Designing a minibinder against the UPF0102 protein KDI43_07325

How does a small helical protein hold a surface that is partly oily, partly charged and partly bare backbone? This site on the UPF0102 protein KDI43_07325, from a Gammaproteobacteria bacterium, poses that problem. Nonpolar groups favor burial, while polar groups need new partners when they give up water. All structures and binding effects described here are computed, not measured.

Target sequence: MIYPREKGDEAEEQALKHLLAQGMRVVERNFYSHRGEIDLVMLDADSLVFVEVRSRNNGSFGSAAESVTWKKQLRVVQAAKHFLQVRTQWANYPCRFDVIAITGKQGEKVDWIKDAFQPIH

Starting binder, 65 residues: SIAEQLQWMYKIAEAYGAEIAAKRVKKLKKELEEKGEKDPEYKKKVRKYRFPIDVMAEILEERAQ

Folding the sequences together gives this model.
């Protein structure tokens, strides 16, 4: 079944277009590890940016970027840890975690929260 | 720079072993945090490296076992 994957791919593609327009570069897409995944790994000047892409149908009440659950944050952090372990050329880069919320049927609303959460213990 | 110091830790691991490098990474972390306590702008810079430093320390500790 392609339906859930295609919907997620569209939001990720919109997020990617937005970040590229801001001058960032792609490092890797859809990085998977045993305990989690990272939608986009980007480079913003000299900083490595791990991006979680969220998708909402109708601009749900409250910021989608602020609603990334503790469990999801942990999974992203675990995947980022594994990323640095296996992609050692990036292991000495400063890092941050961003959230991008894509809202609307055509992804027409983009909310980008820089440094949205810290990898806490 | 912090990035250069981190890169150097991997070279230390190759030359002297993971246990020695892990100890040096932990010492580096402590030194950076102490300098950050004295300089707010430096503290902001150190914070950006906290995650990769912690990951490096963990990797080297695991390799030393």
């Amino acid at each position: 079944m392609i339906y859930p994957r295609e919907k997620g791919d569209e939001a990720e593609e919109q997020a990617l277009k937005h970040l590229l327009a801001q001058g960032m570069r792609v490092v890797e897409r859809n990085f998977y590890s045993h305990r989690g995944e990272i939608d986009l790994v980007m480079l913003d000047a000299d900083s490595l940016v791990f991006v979680e892409v969220r998708s909402r149908n109708n601009g749900s009440f409250g910021s989608a970027a602020e609603s990334v659950t503790w469990k999801k944050q942990l999974r992203v952090v675990q995947a980022a840890k594994h990323f640095l372990q296996v992609r050692t050329q990036w292991a000495n880069y400063p890092c941050r975690f961003d959230v991008i919320a894509i809202t609307g049927k055509q992804g027409e609303k983009v909310d980008w929260i820089k440094d949205a959460f810290q990898p806490i213990h | 720079s912090i990035a250069e110091q981190l890169q150097w830790m991997y070279k230390i691991a190759e030359a002297y072993g993971a246990e020695i490098a892990a100890k040096r990474v932990k010492k580096l972390k402590k030194e950076l945090e102490e300098k950050g306590e004295k300089d707010p702008e430096y503290k902001k810079k150190v914070r950006k490296y906290r995650f990769p430093i912690d990951v490096m320390a963990e990797i080297l500790e695991e390799r030393a076992q």

The binder's third helix initially makes most of the contacts, while its first reaches the target's A91 and N92. Each trial alters the current lead, the best design so far, and is compared with it. Replacements are always in the binder.

Does Y49L, replacing a tyrosine that rests against the target's Y93 and P94, disrupt association? Yes, association is predicted to be severely disrupted, and no reliable complex emerges. The starting design may depend on that broad aromatic ring to cover the target's loop.

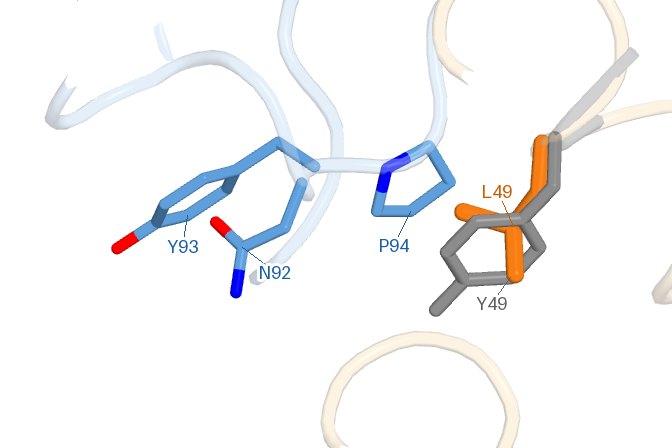
Y49L on the earlier pose near the target's N92, Y93 and P94, with the old side chain gray, the new one orange and target residues blue. Each close-up shows one of several predicted models, with close polar atoms joined by dashes; the text goes by what most predictions agree on, which may be fewer bonds.

R50 grazes the target's H121, F51 nestles among its V77, A80, K81, L84, C95, F97 and P119, and E58 forms a salt bridge with its K81. Do R50S, F51D and E58D together make a better binder? No, a far worse one by prediction, with no dependable placement. Burying aspartate in a nonpolar pocket is the likeliest cost, though the trial cannot separate the changes.

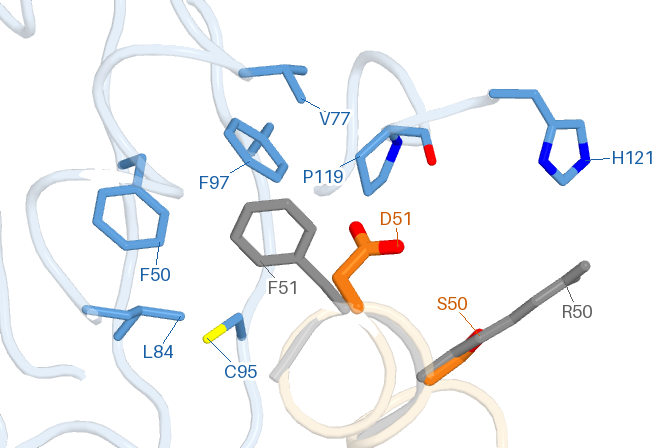
F51D and R50S on the earlier pose, with the target's V77, L84, F97 and H121.

Would A3L, at an alanine whose backbone hydrogen-bonds to the target's N92, give a stronger or a weaker candidate? Much weaker, the prediction suggests, and the binding arrangement becomes uncertain. Leucine has the same backbone groups, so its bulk may be obstructing the close approach.

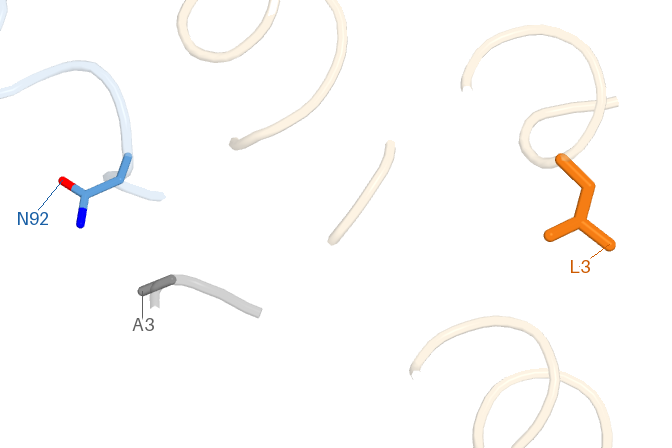
A3L on the earlier pose beside the target's N92.

Q7 brushes the target's N92, Y10 leans on its A91, and E58 pairs with its K81. In the model, do Q7M, Y10G and E58R tighten or loosen the complex? They loosen it greatly, leaving no trustworthy structure. Glycine removes a ring and can destabilize a helix, while arginine would face a like charge. Either could contribute.

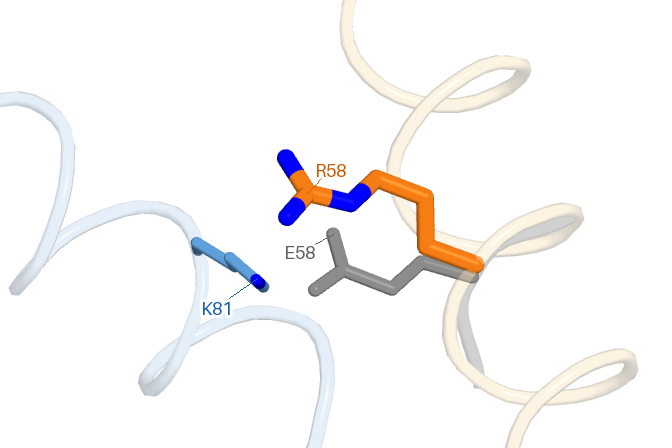
E58R on the earlier pose beside the target's K81.

Does Y49V, another replacement of the tyrosine lying on the target's Y93 and P94, disrupt association? Yes, the predicted disruption is large, and the binder finds no convincing position. Valine offers less reach than leucine and is less comfortable in a helix, so it may be a poor cover for this loop.

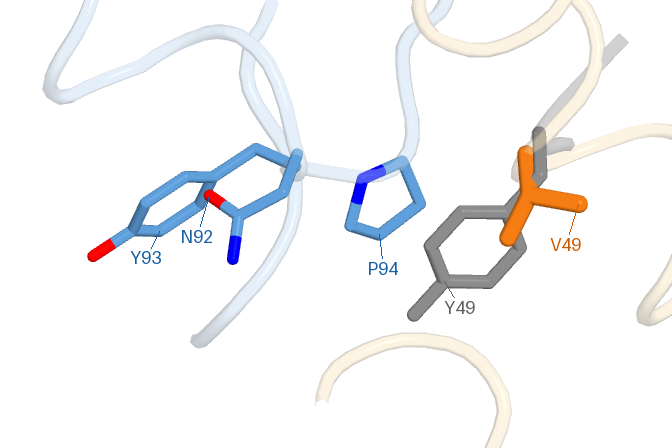
Y49V on the earlier pose near the target's N92, Y93 and P94.

K48 engages the target through a hydrogen bond between its backbone and that of C95. Does K48H make a better binder? Yes, by prediction it does, and the variant becomes the current lead. Histidine keeps that bond, lies against the target's C95 and R96, and touches and hydrogen-bonds to its D115. The compact ring probably helps by offering a flat surface and a polar partner together.

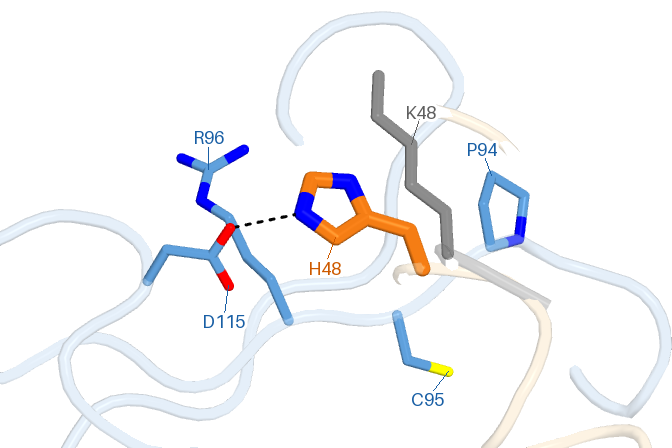
K48H with the target's P94, C95, R96 and D115.

Would V55Y, replacing a valine tucked against the target's K81 and L84, give a stronger or a weaker candidate? Far weaker, it seems from the model, which yields no credible complex. The space probably suits a small nonpolar group, and tyrosine may prop the helices apart.

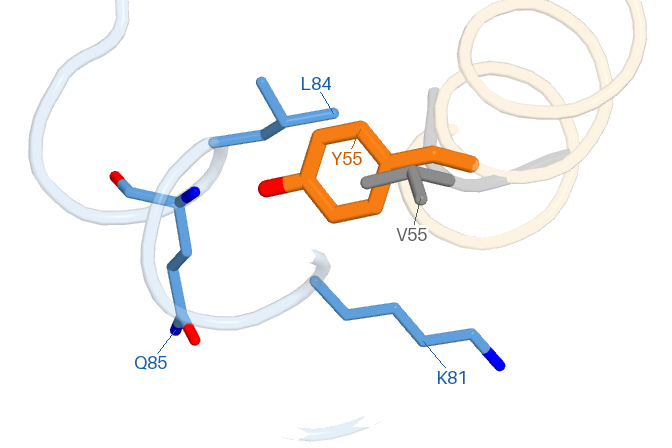
V55Y with the target's K81, L84 and Q85.

In the current lead, Q7 hydrogen-bonds to the target's N92, K29 makes no lasting contact, and H48 meets the target's C95, R96 and D115. Do Q7E, K29I and H48R tighten or loosen the modelled complex? They loosen it sharply, and no placement can be trusted. Losing the histidine's fit is a plausible cause, but the other replacements may share the blame.

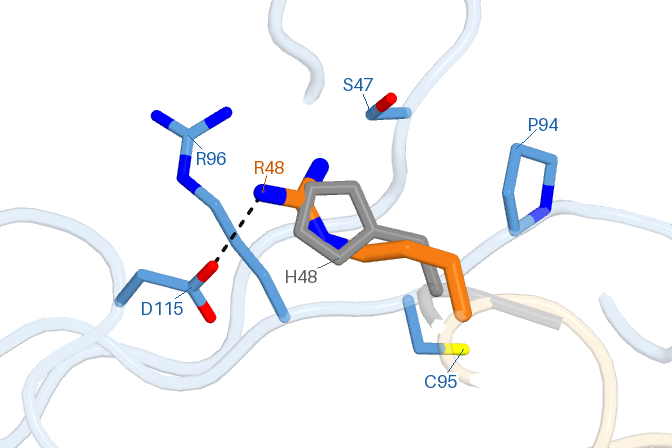
H48R with the target's P94, C95, R96 and D115.

Does E58D alone, shortening the acid that touches and pairs with the target's K81, disrupt association? No, predicted association is essentially unaffected, and the lead keeps E58. Aspartate preserves both the contact and the salt bridge, perhaps because the flexible lysine can adjust to a shorter partner.

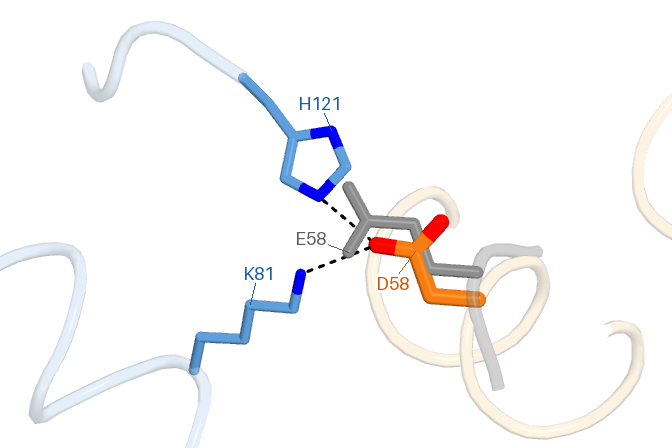
E58D with the target's K81 and H121.

Does H48Q, exchanging the ring that contacts the target's C95, R96 and D115 for an amide, make a better binder? No, a worse one in the prediction. Glutamine retains the backbone bond to C95 and touches the target's P94, but loses R96 and D115. Being able to hydrogen-bond is apparently insufficient without the right shape.

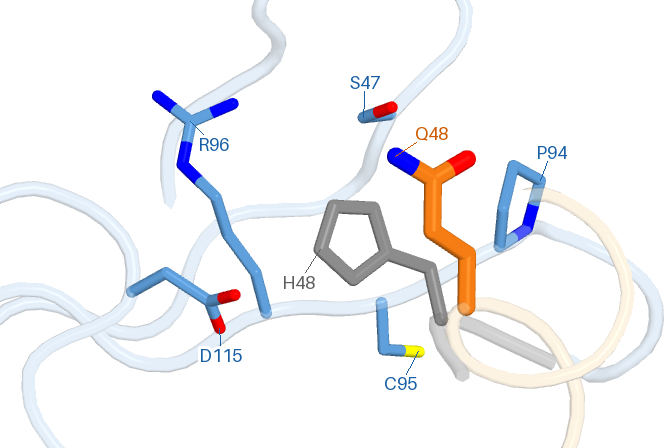
H48Q with the target's P94, C95, R96 and D115.

Y10 rests on the target's A91, R47 pairs with its D115 and touches its Q118, and F51 fills the pocket around its L84 and F97. Would Y10F, R47L and F51V give a stronger or a weaker candidate? A much weaker one is predicted, with no settled binding position. Removing a salt bridge and underfilling the pocket could both hurt, but neither is tested alone.

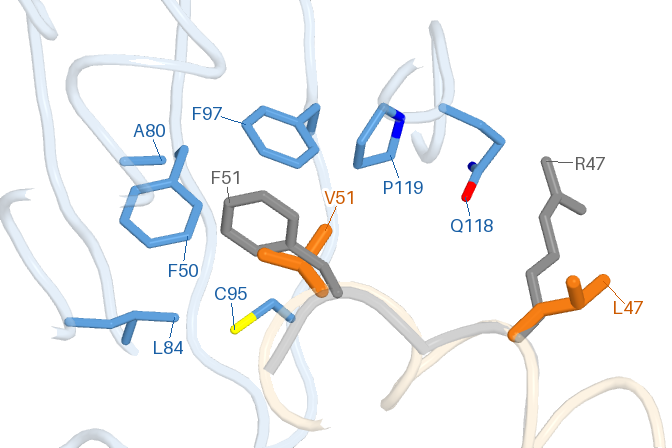
F51V and R47L on the earlier pose, with the target's L84, F97, Q118 and P119.

In the model, does A3S, at the alanine whose backbone bonds to the target's N92, tighten or loosen the complex? It tightens it, and the lead now carries S3 and H48. Serine keeps the existing bond and also hydrogen-bonds to the backbone of N92. It seems to add a polar partner while staying small enough to fit where leucine may not.

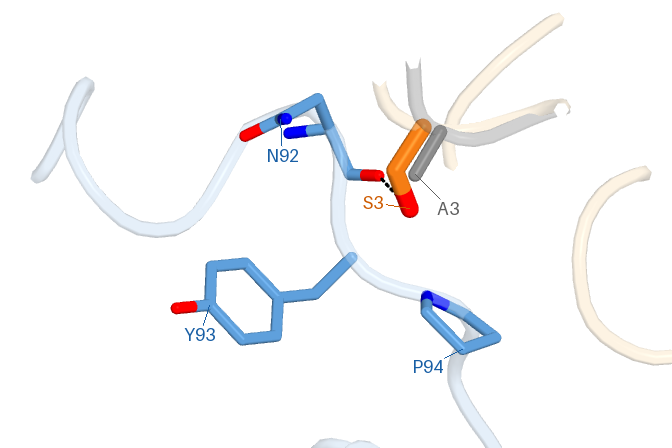
A3S with the target's N92, Y93 and P94.

Q7 only skims the target's N92, K23 has no persistent contact, and H48 touches the target's P94, C95, R96 and D115. Do Q7E, K23E and H48K disrupt association? Yes, heavily, according to a prediction that offers no reliable structure. The lost histidine and the added negative charges are both possible causes.

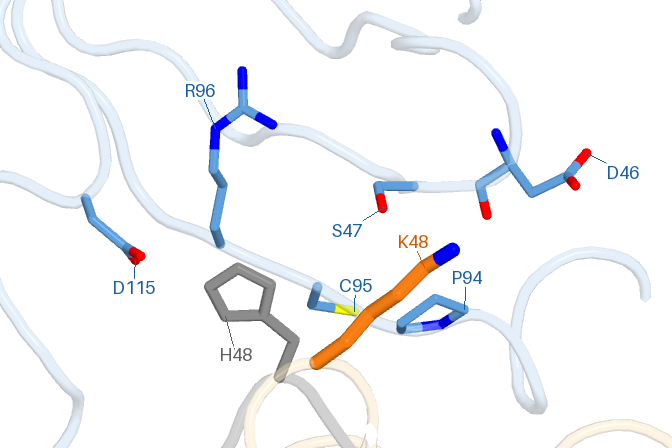
H48K on the earlier pose, with the target's P94, C95, R96 and D115.

Does H48K by itself, removing the ring that lies against the target's R96 and bonds to its D115, make a better binder? No, the model gives a worse one. Lysine keeps the P94 contact and the backbone bond to C95, but loses R96 and D115. The binder's Y49 regains the target's Y93, while its F51 slips off C95. The decline is milder than in the previous trial, suggesting that Q7E, K23E or both added harm there.

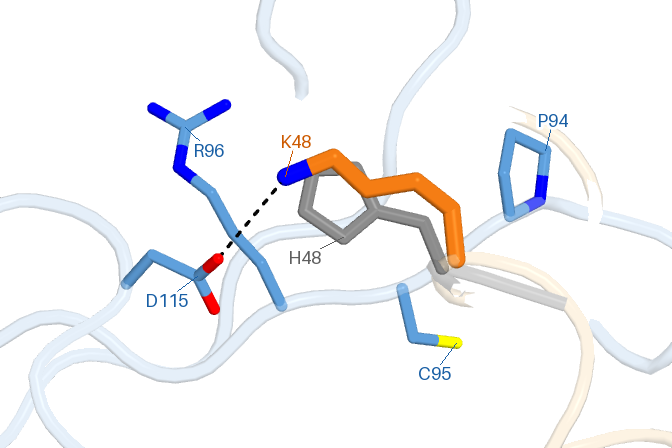
H48K with the target's P94, C95, R96 and D115.

W8 has no regular target contact, Y49 lies on the target's P94, and P52 sits against its C95. Would W8K, Y49L and P52S give a stronger or a weaker candidate? Stronger, the prediction indicates, and all three enter the current lead. K8 stays clear of the target, L49 keeps the P94 contact, and S52 hydrogen-bonds to the backbone of the target's Y93. The target's N92 also changes partners, leaving the binder's S3 and L6 for I20 and A21 on the second helix.

Y49L alone was very costly in the starting design, so its effect evidently depends on its surroundings. The new hydrogen bond or the rearranged helices may explain the gain, but no single replacement can take the credit.

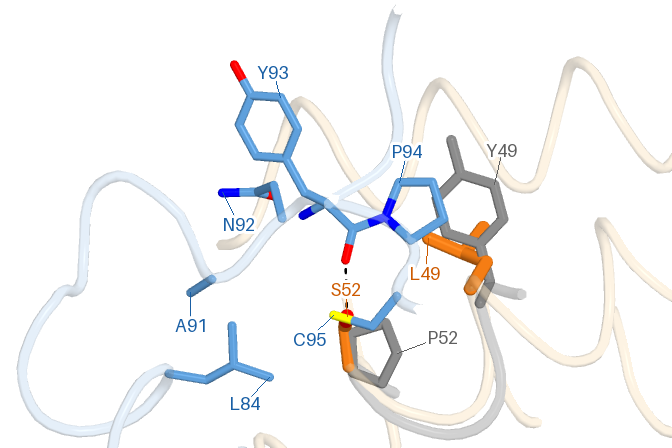
P52S and Y49L with the target's L84, N92, Y93, P94 and C95.

Does M56L, at a methionine on the fringe of the target's A91 and N92, tighten or loosen the complex? Neither; the modelled complex is about as favorable as before, and M56 stays. Leucine settles against A91, as does the binder's S52, but this nonpolar exchange at the edge seems to add little.

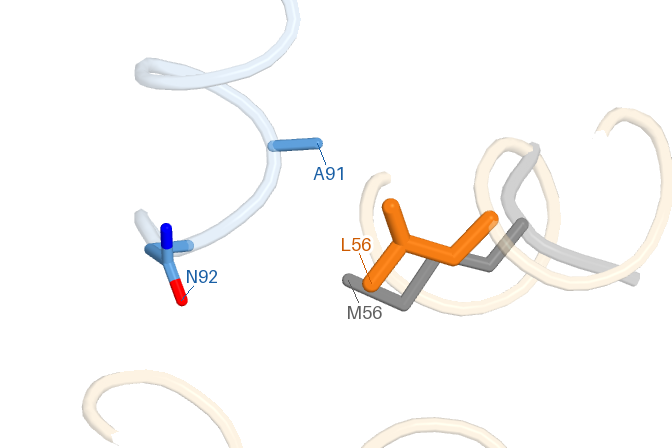
M56L with the target's A91 and N92.

H48 now touches the target's P94, C95 and R96, bonding to the C95 backbone and to D115. Does H48R alone disrupt association? Yes, predicted association suffers greatly. Arginine forms a salt bridge with D115 and still touches C95 and R96, but it loses the backbone bond and brings its positive charge close to R96. Those costs probably outweigh the new attraction, whereas a largely neutral histidine can sit beside both charges.

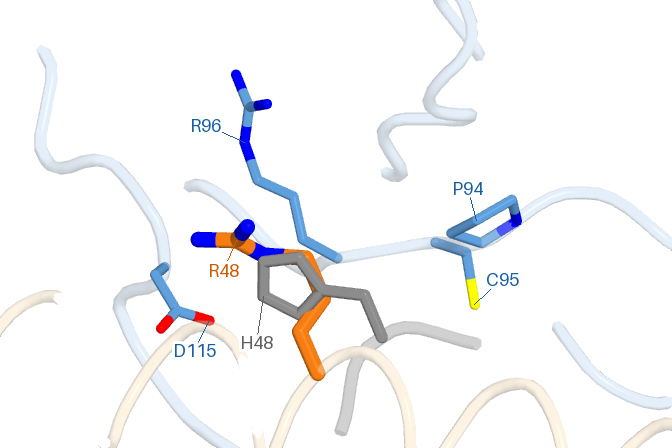
H48R with the target's P94, C95, R96 and D115.

Does E61K, reversing the charge of a residue with no sustained target contact, make a better binder? No, it is predicted to be much the same, and E61 is retained. Lysine also stays off the target, so solvent probably accommodates either charge.

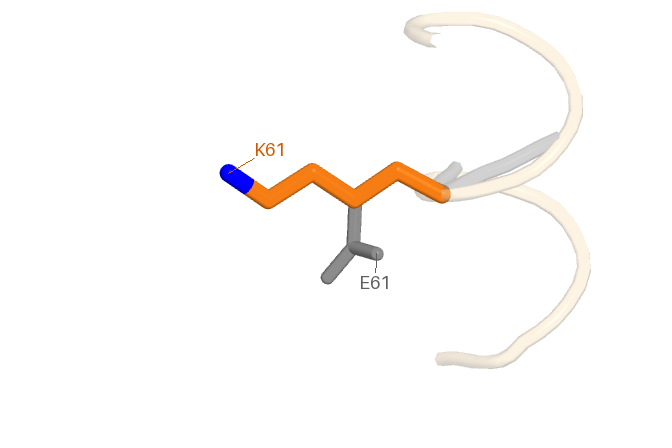
E61K, with no target residue close enough to be drawn.

Would A15E, at a first-helix alanine that does not consistently touch the target, give a stronger or a weaker candidate? Far weaker, it seems from the computation. Glutamate makes no lasting contact either, but the target's N92 returns from the binder's I20 and A21 to S3 and L6. The effect appears indirect, perhaps because a larger, charged side chain upsets the arrangement of the binder's helices.

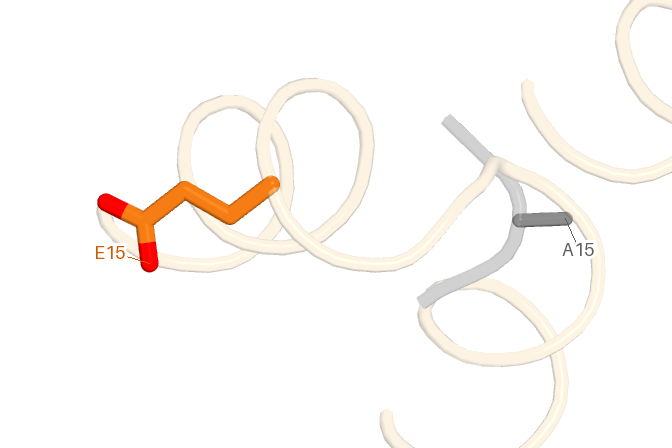
A15E, with the old binder laid onto the new pose and no target residue close enough to be drawn.

The best design overall carries A3S, W8K, K48H, Y49L and P52S. It is predicted to bind far better than the start, with a confidently modelled interface.

Final sequence: SISEQLQKMYKIAEAYGAEIAAKRVKKLKKELEEKGEKDPEYKKKVRHLRFSIDVMAEILEERAQ

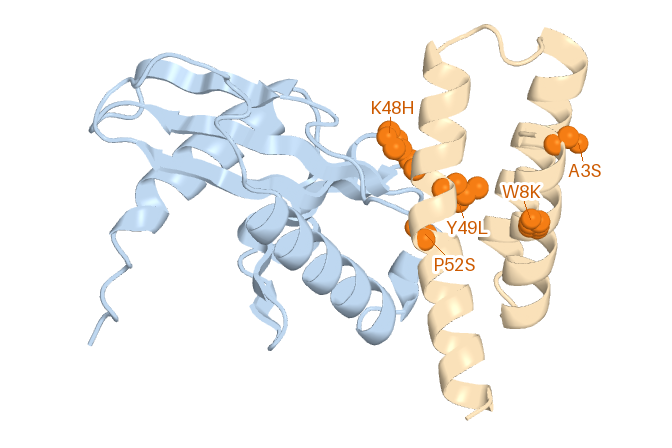
The whole final complex, with the target pale blue, the binder pale orange and side chains that differ from the start as orange spheres.

What does this target want from a binder? The predictions favor a third helix that combines nonpolar packing with well-placed polar groups. The binder's F51 fills the pocket around the target's L84 and F97, supporting a large nonpolar side chain there, although it was never replaced alone. Compact V55 lies against the target's K81 and L84, and I59 against its Q85. At binder position 48, histidine is favored over lysine, glutamine and arginine, joining the target's C95 backbone and D115 while lying beside R96. The binder's R47 supplies a positive partner for D115, and either acid at position 58 pairs with the target's K81.

Along the target's loop, the favored design places L49 on P94 and S52 at the Y93 backbone, a combination supported only together with K8. The binder's I20, A21 and R24 meet N92. Serine at binder position 3 helps while the first helix holds that role, but has no steady contact in the final complex.

The predictions argue against bulk at binder position 3 in the starting arrangement, tyrosine at 55, arginine at 48 near the target's R96, and shrinking Y49 alone in the starting design. They also disfavor glutamate at binder position 15, showing that a residue need not touch the target to matter.